# Mutating a nanobody against a SET domain protein from Palleronia

The target is a SET domain-containing protein from the bacterium Palleronia, and the sequence used here may be just one domain of it. The binding site combines short strands bearing hydrophobic side chains with surrounding loops that carry several charges. The binder is a nanobody (VHH) of 118 residues.

Target sequence: MLLVKHFVSTSSIHNLGLFIGEAVIKDCPIWRFEPEYDVEIPETILDEFDDTLRHLVLDCAEYFSDRRIYRLGNDADIFMNHSETPNLIDLGDVMIAARDIAVGEELTCDYRKVHVANYRPPGERVLEIPPP

Starting nanobody: QVQLQESGGGLVQAGGSLRLSCAASGSTSNIYAMGWYRQAPGKEREFVAAILDSGTAFYADSVKGRFTISRDNAKNTVYLQMNSLKPEDTAVYYCAVIGDTPNYERYWGQGTQVTVSS

Structure prediction before any mutation:
């Protein structure tokens, strides 16, 4: 769940992007997982989705291998693009501003670091959600 | 690179306390965040607590009010004071560091076992 004013617009990174609608200072919480707001999708029903929904889940959701579920945000956070030099940092259940972010900046995260639960020692990585 | 050494794990009875420590060494001139994650057998690694270079701390809901994270920036060391321990807190606890670099690279310790007996 996004905790700040935001909007979706054309991105210089990829297609559409997520943009901040208010200024925030470094360390401000930007996003939090809310179990009653954000969607958890069992892997077993993914094949029952049409191609459009299936691609949305595969492109935008985080995968939890121990529960065999996809976790998909239920707001504009699905438009957040990848960056190797992101302005958001995922701590696990919360994403925070890595620096001060001005109104109208694009919000980005590193998709390979979005979910710590997928991290394993080198050579033992589990499934990662590919960038859009 | 950053090397992490955890200590302070062990066996404790329910209701007891433990204090974990993790020292960072190597290329540690700028550390953005230090934190603790845990993994129980058959489960994914989960967030426990993190503390930023500003001193701002974040906690998982399951540990809030029982655990306290702190850091010594001069020593690049993070501490986790664990009080009112429950059997559900039994896990391998991993130290993590996030570098204050443009890519916010993450570094992991080898883990320390915490076992809480009923």
């Amino acid at each position: 769940m996004l905790l700040v004013k935001h909007f979706v617009s054309t991105s210089s990174i990829h297609n559409l992007g997520l943009f901040i609608g208010e200024a925030v200072i470094k360390d401000c919480p930007i996003w939090r997982f809310e179990p009653e707001y954000d969607v958890e999708i069992p892997e077993t029903i993914l094949d029952e989705f049409d191609d459009t929904l299936r691609h949305l889940v595969l492109d935008c959701a985080e995968y939890f291998s121990d529960r065999r579920i996809y976790r998909l945000g239920n707001d504009a956070d699905i438009f957040m693009n990848h960056s190797e030099t992101p302005n958001l940092i995922d701590l696990g259940d919360v994403m925070i501003a890595a620096r001060d972010i001005a109104v109208g900046e694009e919000l980005t995260c590193d998709y390979r670091k979005v979910h710590v639960a997928n991290y394993r020692p080198p050579g033992e990585r589990v499934l990662e959600i590919p960038p859009p | 690179q950053v090397q992490l050494q955890e200590s302070g794990g062990g066996l404790v009875q329910a209701g007891g306390s433990l204090r974990l420590s993790c020292a960072a060494s190597g290329s540690t001139s700028n550390i953005y965040a230090m934190g603790w994650y845990r993994q129980a057998p058959g489960k994914e690694r989960e967030f426990v607590a993190a503390i930023l270079d500003s001193g701002t701390a974040f906690y998982a809901d399951s540990v809030k009010g029982r655990f306290t994270i702190s850091r010594d920036n001069a020593k690049n060391t993070v501490y986790l004071q664990m009080n009112s321990l429950k059997p559900e807190d039994t896990a391998v606890y991993y130290c993590a560091v996030i570098g204050d670099t443009p890519n916010y690279e993450r570094y992991w310790g080898q883990g320390t076992q915490v076992t809480v007996s009923s």

Residues are numbered sequentially along each chain, without an antibody numbering scheme. All structures and outcomes here come from computational prediction, and real binding may differ.

At the outset, the nanobody's CDR1 and CDR2 loops face target K26, D27 and I96. CDR2 and the framework surround target L91, while CDR3 runs from target T85 past I89 and D90 to K113. Each mutant carries one mutation and is compared with the current lead, the best design up to that point, which is initially the starting nanobody.

## CDR3 and the surface around target I89

The first mutant changes I to W at position 98 of CDR3, where the isoleucine only grazes target I89 and L91. Predicted affinity is lower, and the mutation is dropped. The tryptophan does rest against target L91, and binder F47 reaches target D93. However, binder Y104 leaves target P86, and binder R106 loses its hydrogen bond to the backbone of target D90. The bulky ring probably makes its contact at the cost of displacing the rest of CDR3.

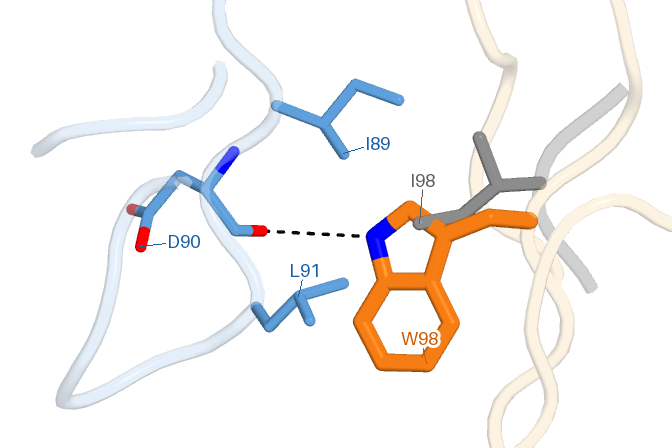
I to W at position 98 beside target I89, D90 and L91, with the old side chain in gray, the new one in orange and target residues in blue. Only one of the repeated predictions is pictured each time, with dashes for its possible hydrogen bonds; the description keeps to bonds found in a majority of the models.

Further along CDR3 comes Y to S at position 104. The tyrosine lies against target P86, I89 and A98. This mutation is predicted to be neutral, so the lead is unchanged. Serine gives up that packing and merely brushes target K113. The salt bridge from binder D53 to target K26 also disappears, while binder E44 and F47 find contacts with target F64 and D93. Small gains elsewhere may offset the missing ring, although the contacts do not settle this.

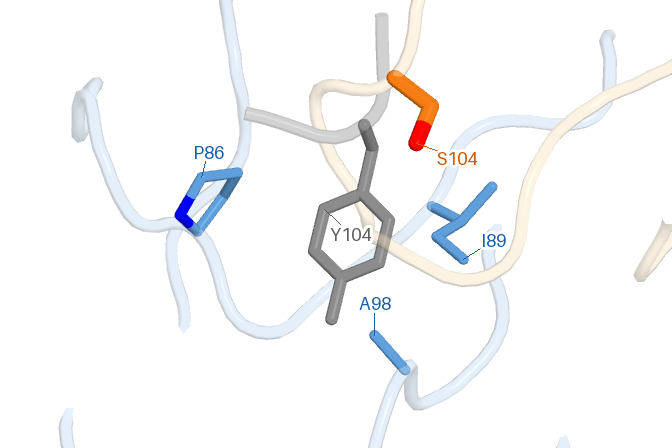
Y to S at position 104, shown with target P86, I89 and A98.

Another mutant has P to A at position 102, a CDR3 residue that sits against target T85. Predicted affinity stays about the same, and the proline is retained. Alanine touches T85 too, which suggests that a small nonpolar side chain is enough at this edge of the site.

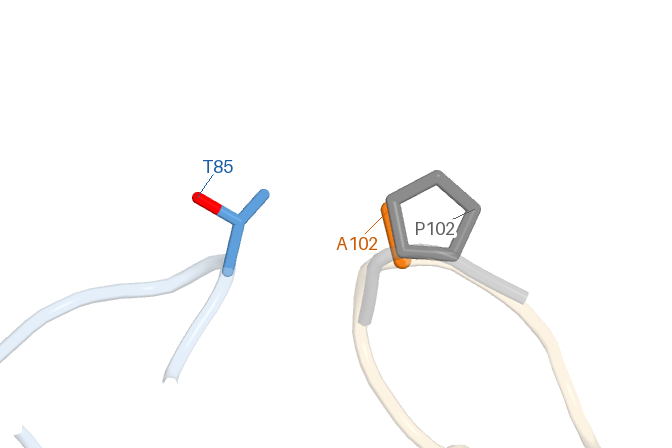
P to A at position 102, next to target T85.

Back at position 98, I to L replaces the light touch on target I89 and L91 with a side chain of the same size but different branching. The mutant is predicted to bind worse and is set aside. It has no reliable modelled placement on the target, so its contacts cannot be read. Since both leucine and tryptophan fall short, isoleucine's shape may matter: it branches close to the backbone, which suits an extended chain and could help support the base of CDR3.

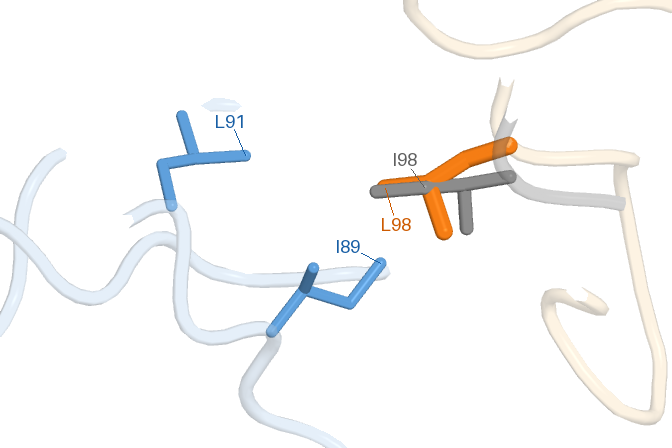
I to L at position 98, with target I89 and L91.

## The patch around target L91

In CDR2, the mutation is F to W at position 58. The phenylalanine covers a hydrophobic cluster formed by target L91, V94 and I96. The predicted effect is neutral, and the lead keeps its phenylalanine. Tryptophan preserves those contacts and extends to target P29. There seems to be room for a larger aromatic ring, but little reward for it.

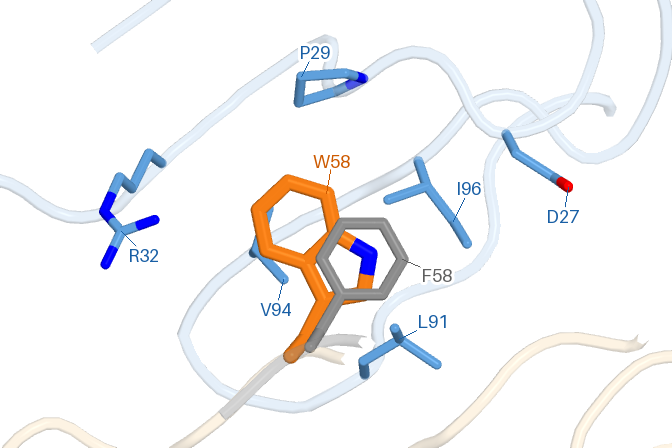
F to W at position 58, among target D27, P29, R32, L91, V94 and I96.

In CDR1, A to P at position 33 alters a residue with no consistent contact with the target. This mutation is predicted to be beneficial, and the mutant becomes the current lead. The proline settles against target L91. Binder D100 takes over from D53 as the salt-bridge partner of target K26, and binder Y104 gains a hydrogen bond to target R99. In exchange, binder Y32 eases off target I96 and binder P102 off target T85. Proline plausibly helps by adding nonpolar surface against L91 while restricting the backbone of CDR1.

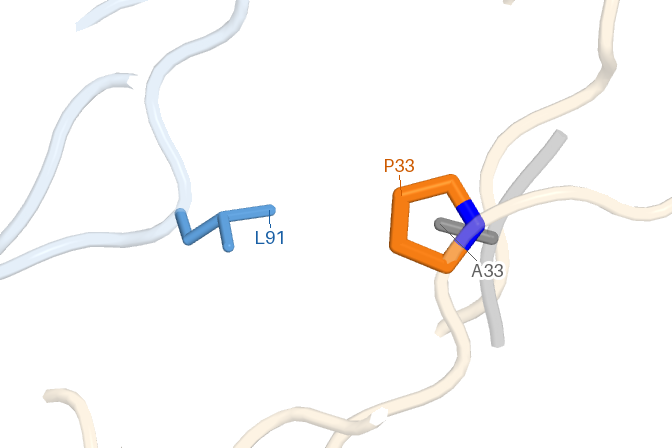
A to P at position 33, beside target L91.

## The CDR3 tip and the aromatic contacts

With P33 in place, the next mutation is Y to N at position 104. The tyrosine now hydrogen-bonds to target R99 as well as lying on target P86, I89 and A98. Predicted affinity is far lower, so the mutant is rejected, and no dependable binding arrangement emerges for it. Loss of the ring is an incomplete explanation, because serine is tolerated in the starting design. The lead with P33 may rely more on this tyrosine, or asparagine may be a particularly poor fit. A result obtained in one background need not transfer to another.

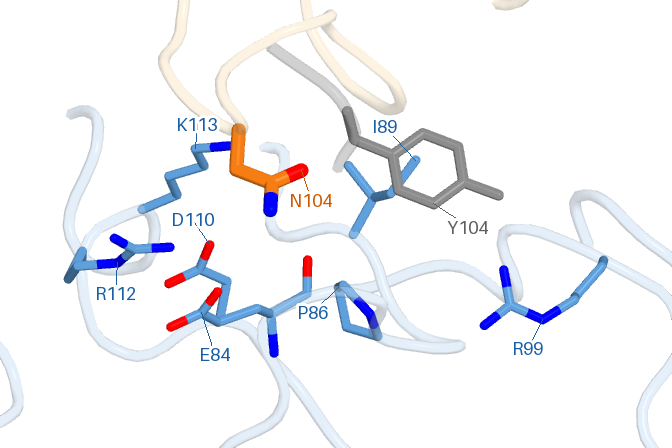
Y to N at position 104, overlaid on the lead's pose with target residues including P86, I89, R99 and K113.

Nearby, P to G at position 102 removes a side chain that, in this lead, only skims target E84, T85 and P86. The predicted effect is negative, and proline stays. Glycine remains just as lightly in touch with those residues, but the bond from binder Y104 to target R99 is lost. Given the earlier tolerance of alanine, the likely problem is glycine's flexibility, which can make a loop more costly to hold in its bound shape.

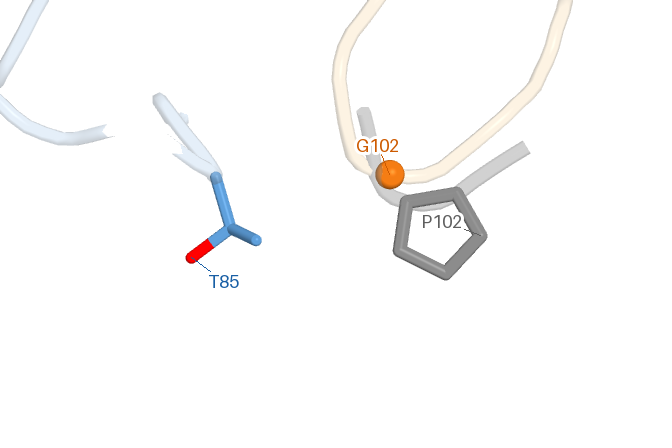
P to G at position 102, near target T85.

Y to F at position 32 takes a single hydroxyl group out of CDR1. The tyrosine rests on target K26, D27 and I89, and forms hydrogen bonds to D27 and to the backbone of target A97. The mutation is predicted to be severely damaging and is not kept. Phenylalanine holds on to K26 alone, with both hydrogen bonds gone. The salt bridge from binder D100 to target K26 and the bond from binder Y104 to target R99 vanish as well. The hydroxyl appears to fix the ring in place, and through it the neighbouring contacts.

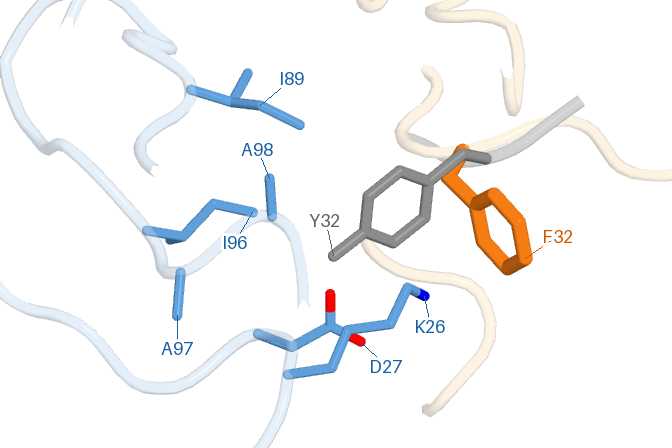
Y to F at position 32, with target K26, D27, I89, I96, A97 and A98.

Returning to CDR2, F to V at position 58 shrinks a residue that now spans target P29, L91, V94 and I96. This mutant is predicted to bind much worse, leaving the lead as it is. Valine barely reaches V94. Target K26 switches back from binder D100 to D53, and binder S54 gains a backbone hydrogen bond to target D27, but these shifts evidently do not compensate. Together with the neutral tryptophan, this suggests that the position needs a side chain broad enough to cover the hydrophobic cluster.

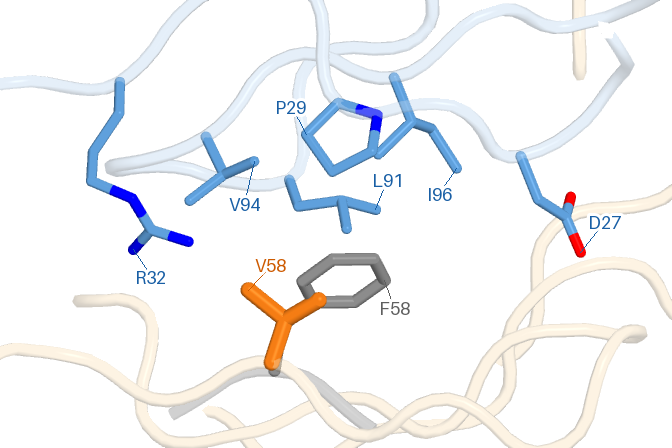
F to V at position 58, facing target D27, P29, R32, L91, V94 and I96.

## The CDR loops and the charged rim

At the far end of CDR3 is R to G at position 106. The arginine donates a hydrogen bond to the backbone of target D90. The predicted effect is strongly negative, and arginine is retained. The mutant cannot be positioned on the target with confidence. Glycine removes the long hydrogen-bonding side chain and also frees the backbone, and either change could be responsible.

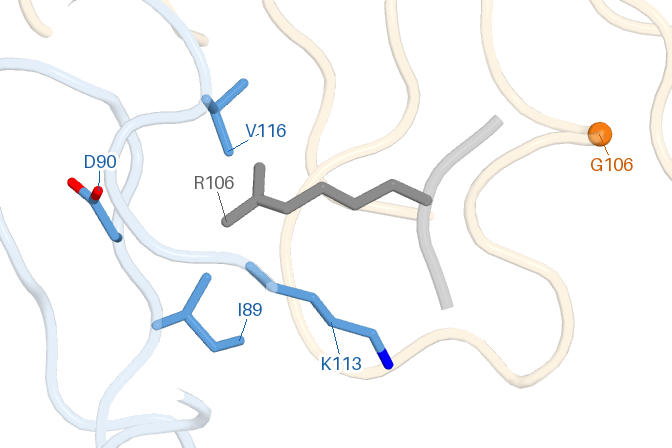
R to G at position 106, superimposed on the lead's pose with target I89, D90, K113 and V116.

P to D at position 102 puts a negative charge where the proline lightly meets target E84, T85 and P86. This is predicted to be highly deleterious, so it is discarded. No trustworthy model of the complex results, but repulsion from target E84 is a reasonable guess. Across the substitutions tried here, the position seems to prefer a small, uncharged residue that is less flexible than glycine.

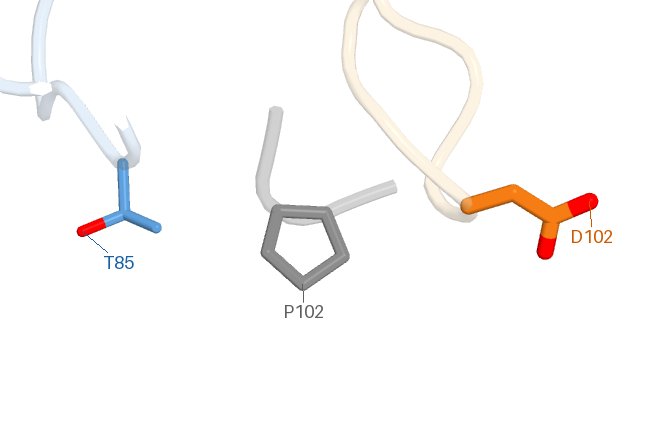
P to D at position 102, placed on the lead's pose beside target T85.

In CDR2, L to H at position 52 replaces a leucine nestled against target D27 and I96. Predicted affinity falls sharply, and the mutation is not carried forward. The placement of this mutant is also uncertain. Histidine could in principle pair with an aspartate, but its flat, polar ring probably makes a poor substitute for leucine against I96.

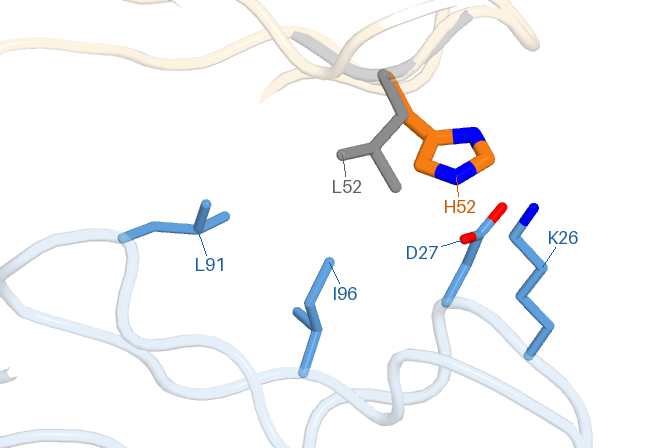
L to H at position 52, laid over the lead's pose with target K26, D27, L91 and I96.

G to L at position 99 adds a side chain to a CDR3 residue that has no lasting contact with the target. The mutation is predicted to be advantageous, and this mutant takes over as the current lead, with both P33 and L99. The leucine makes no steady target contact either, and binder Y104 even loses its hydrogen bond to target R99, so that bond appears dispensable. The contacts do not explain the gain. One possibility is that replacing glycine steadies CDR3 from within the nanobody.

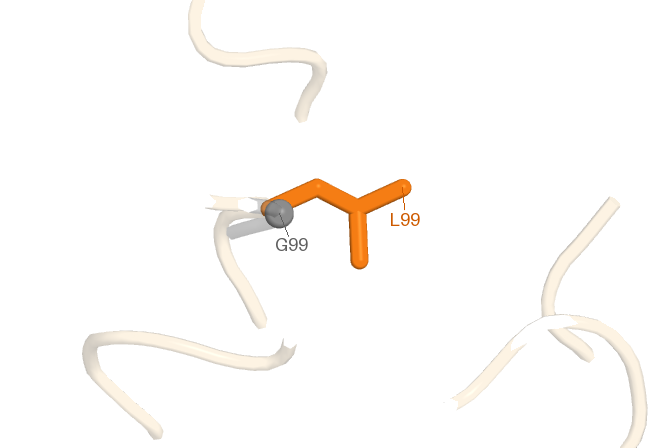
G to L at position 99, with no target residue close enough to be drawn.

On this lead, Y to H at position 32 swaps one polar ring for another. The tyrosine sits on target K26, D27 and I89 and hydrogen-bonds to D27. The mutant is predicted to bind worse, so tyrosine remains. Histidine keeps both the hydrogen bond and the packing with D27, but it no longer reaches K26 or I89, and binder P33 loses touch with target I89. The penalty is smaller than that of phenylalanine, though on a different lead. Both results fit a position that needs a hydrogen-bonding group together with the reach of tyrosine.

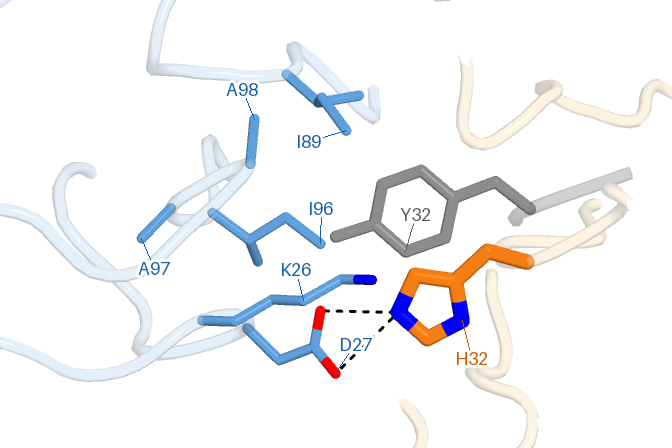
Y to H at position 32, shown with target K26, D27, I89, I96, A97 and A98.

## What this target wants from a binder

The best design carries two mutations, A to P at position 33 and G to L at position 99. It is predicted to bind far better than the starting nanobody, and its modelled interface is of moderate confidence.

Final nanobody: QVQLQESGGGLVQAGGSLRLSCAASGSTSNIYPMGWYRQAPGKEREFVAAILDSGTAFYADSVKGRFTISRDNAKNTVYLQMNSLKPEDTAVYYCAVILDTPNYERYWGQGTQVTVSS

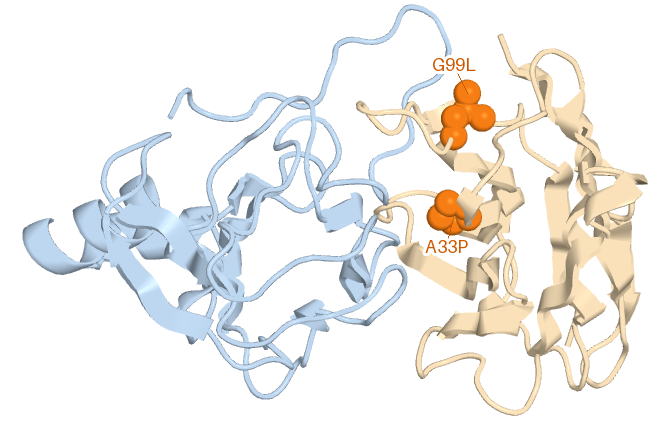
The whole final complex, with the target in pale blue, the nanobody in pale orange and the side chains that differ from the start as orange spheres.

The predictions favor close coverage of the hydrophobic surface formed by target I89, L91, V94 and I96. On the binder, that means a large aromatic at position 58, leucine at 52, proline at 33 and isoleucine at 98. Binder Y37, F47 and A50 complete the enclosure of target L91, although they are not varied here.

Around this core, the predictions favor tyrosine at binder position 32, hydrogen-bonded to target D27, and arginine at 106, bonded to the backbone of target D90. Tyrosine is also the safer choice at 104, against target P86, I89 and A98. The final model includes salt bridges from binder D100 to target K26 and from binder E105 to target K113, whose individual value is untested.

Within CDR3, the predictions favor leucine over glycine at position 99, even without a target contact, and a small nonpolar residue such as proline at 102. They argue against glycine at 102 or 106, an acidic residue near target E84, and leucine or tryptophan at 98. They also disfavor histidine at 52, asparagine at 104, a small side chain at 58, and replacements at 32 that sacrifice either the hydrogen bonding or the reach of tyrosine.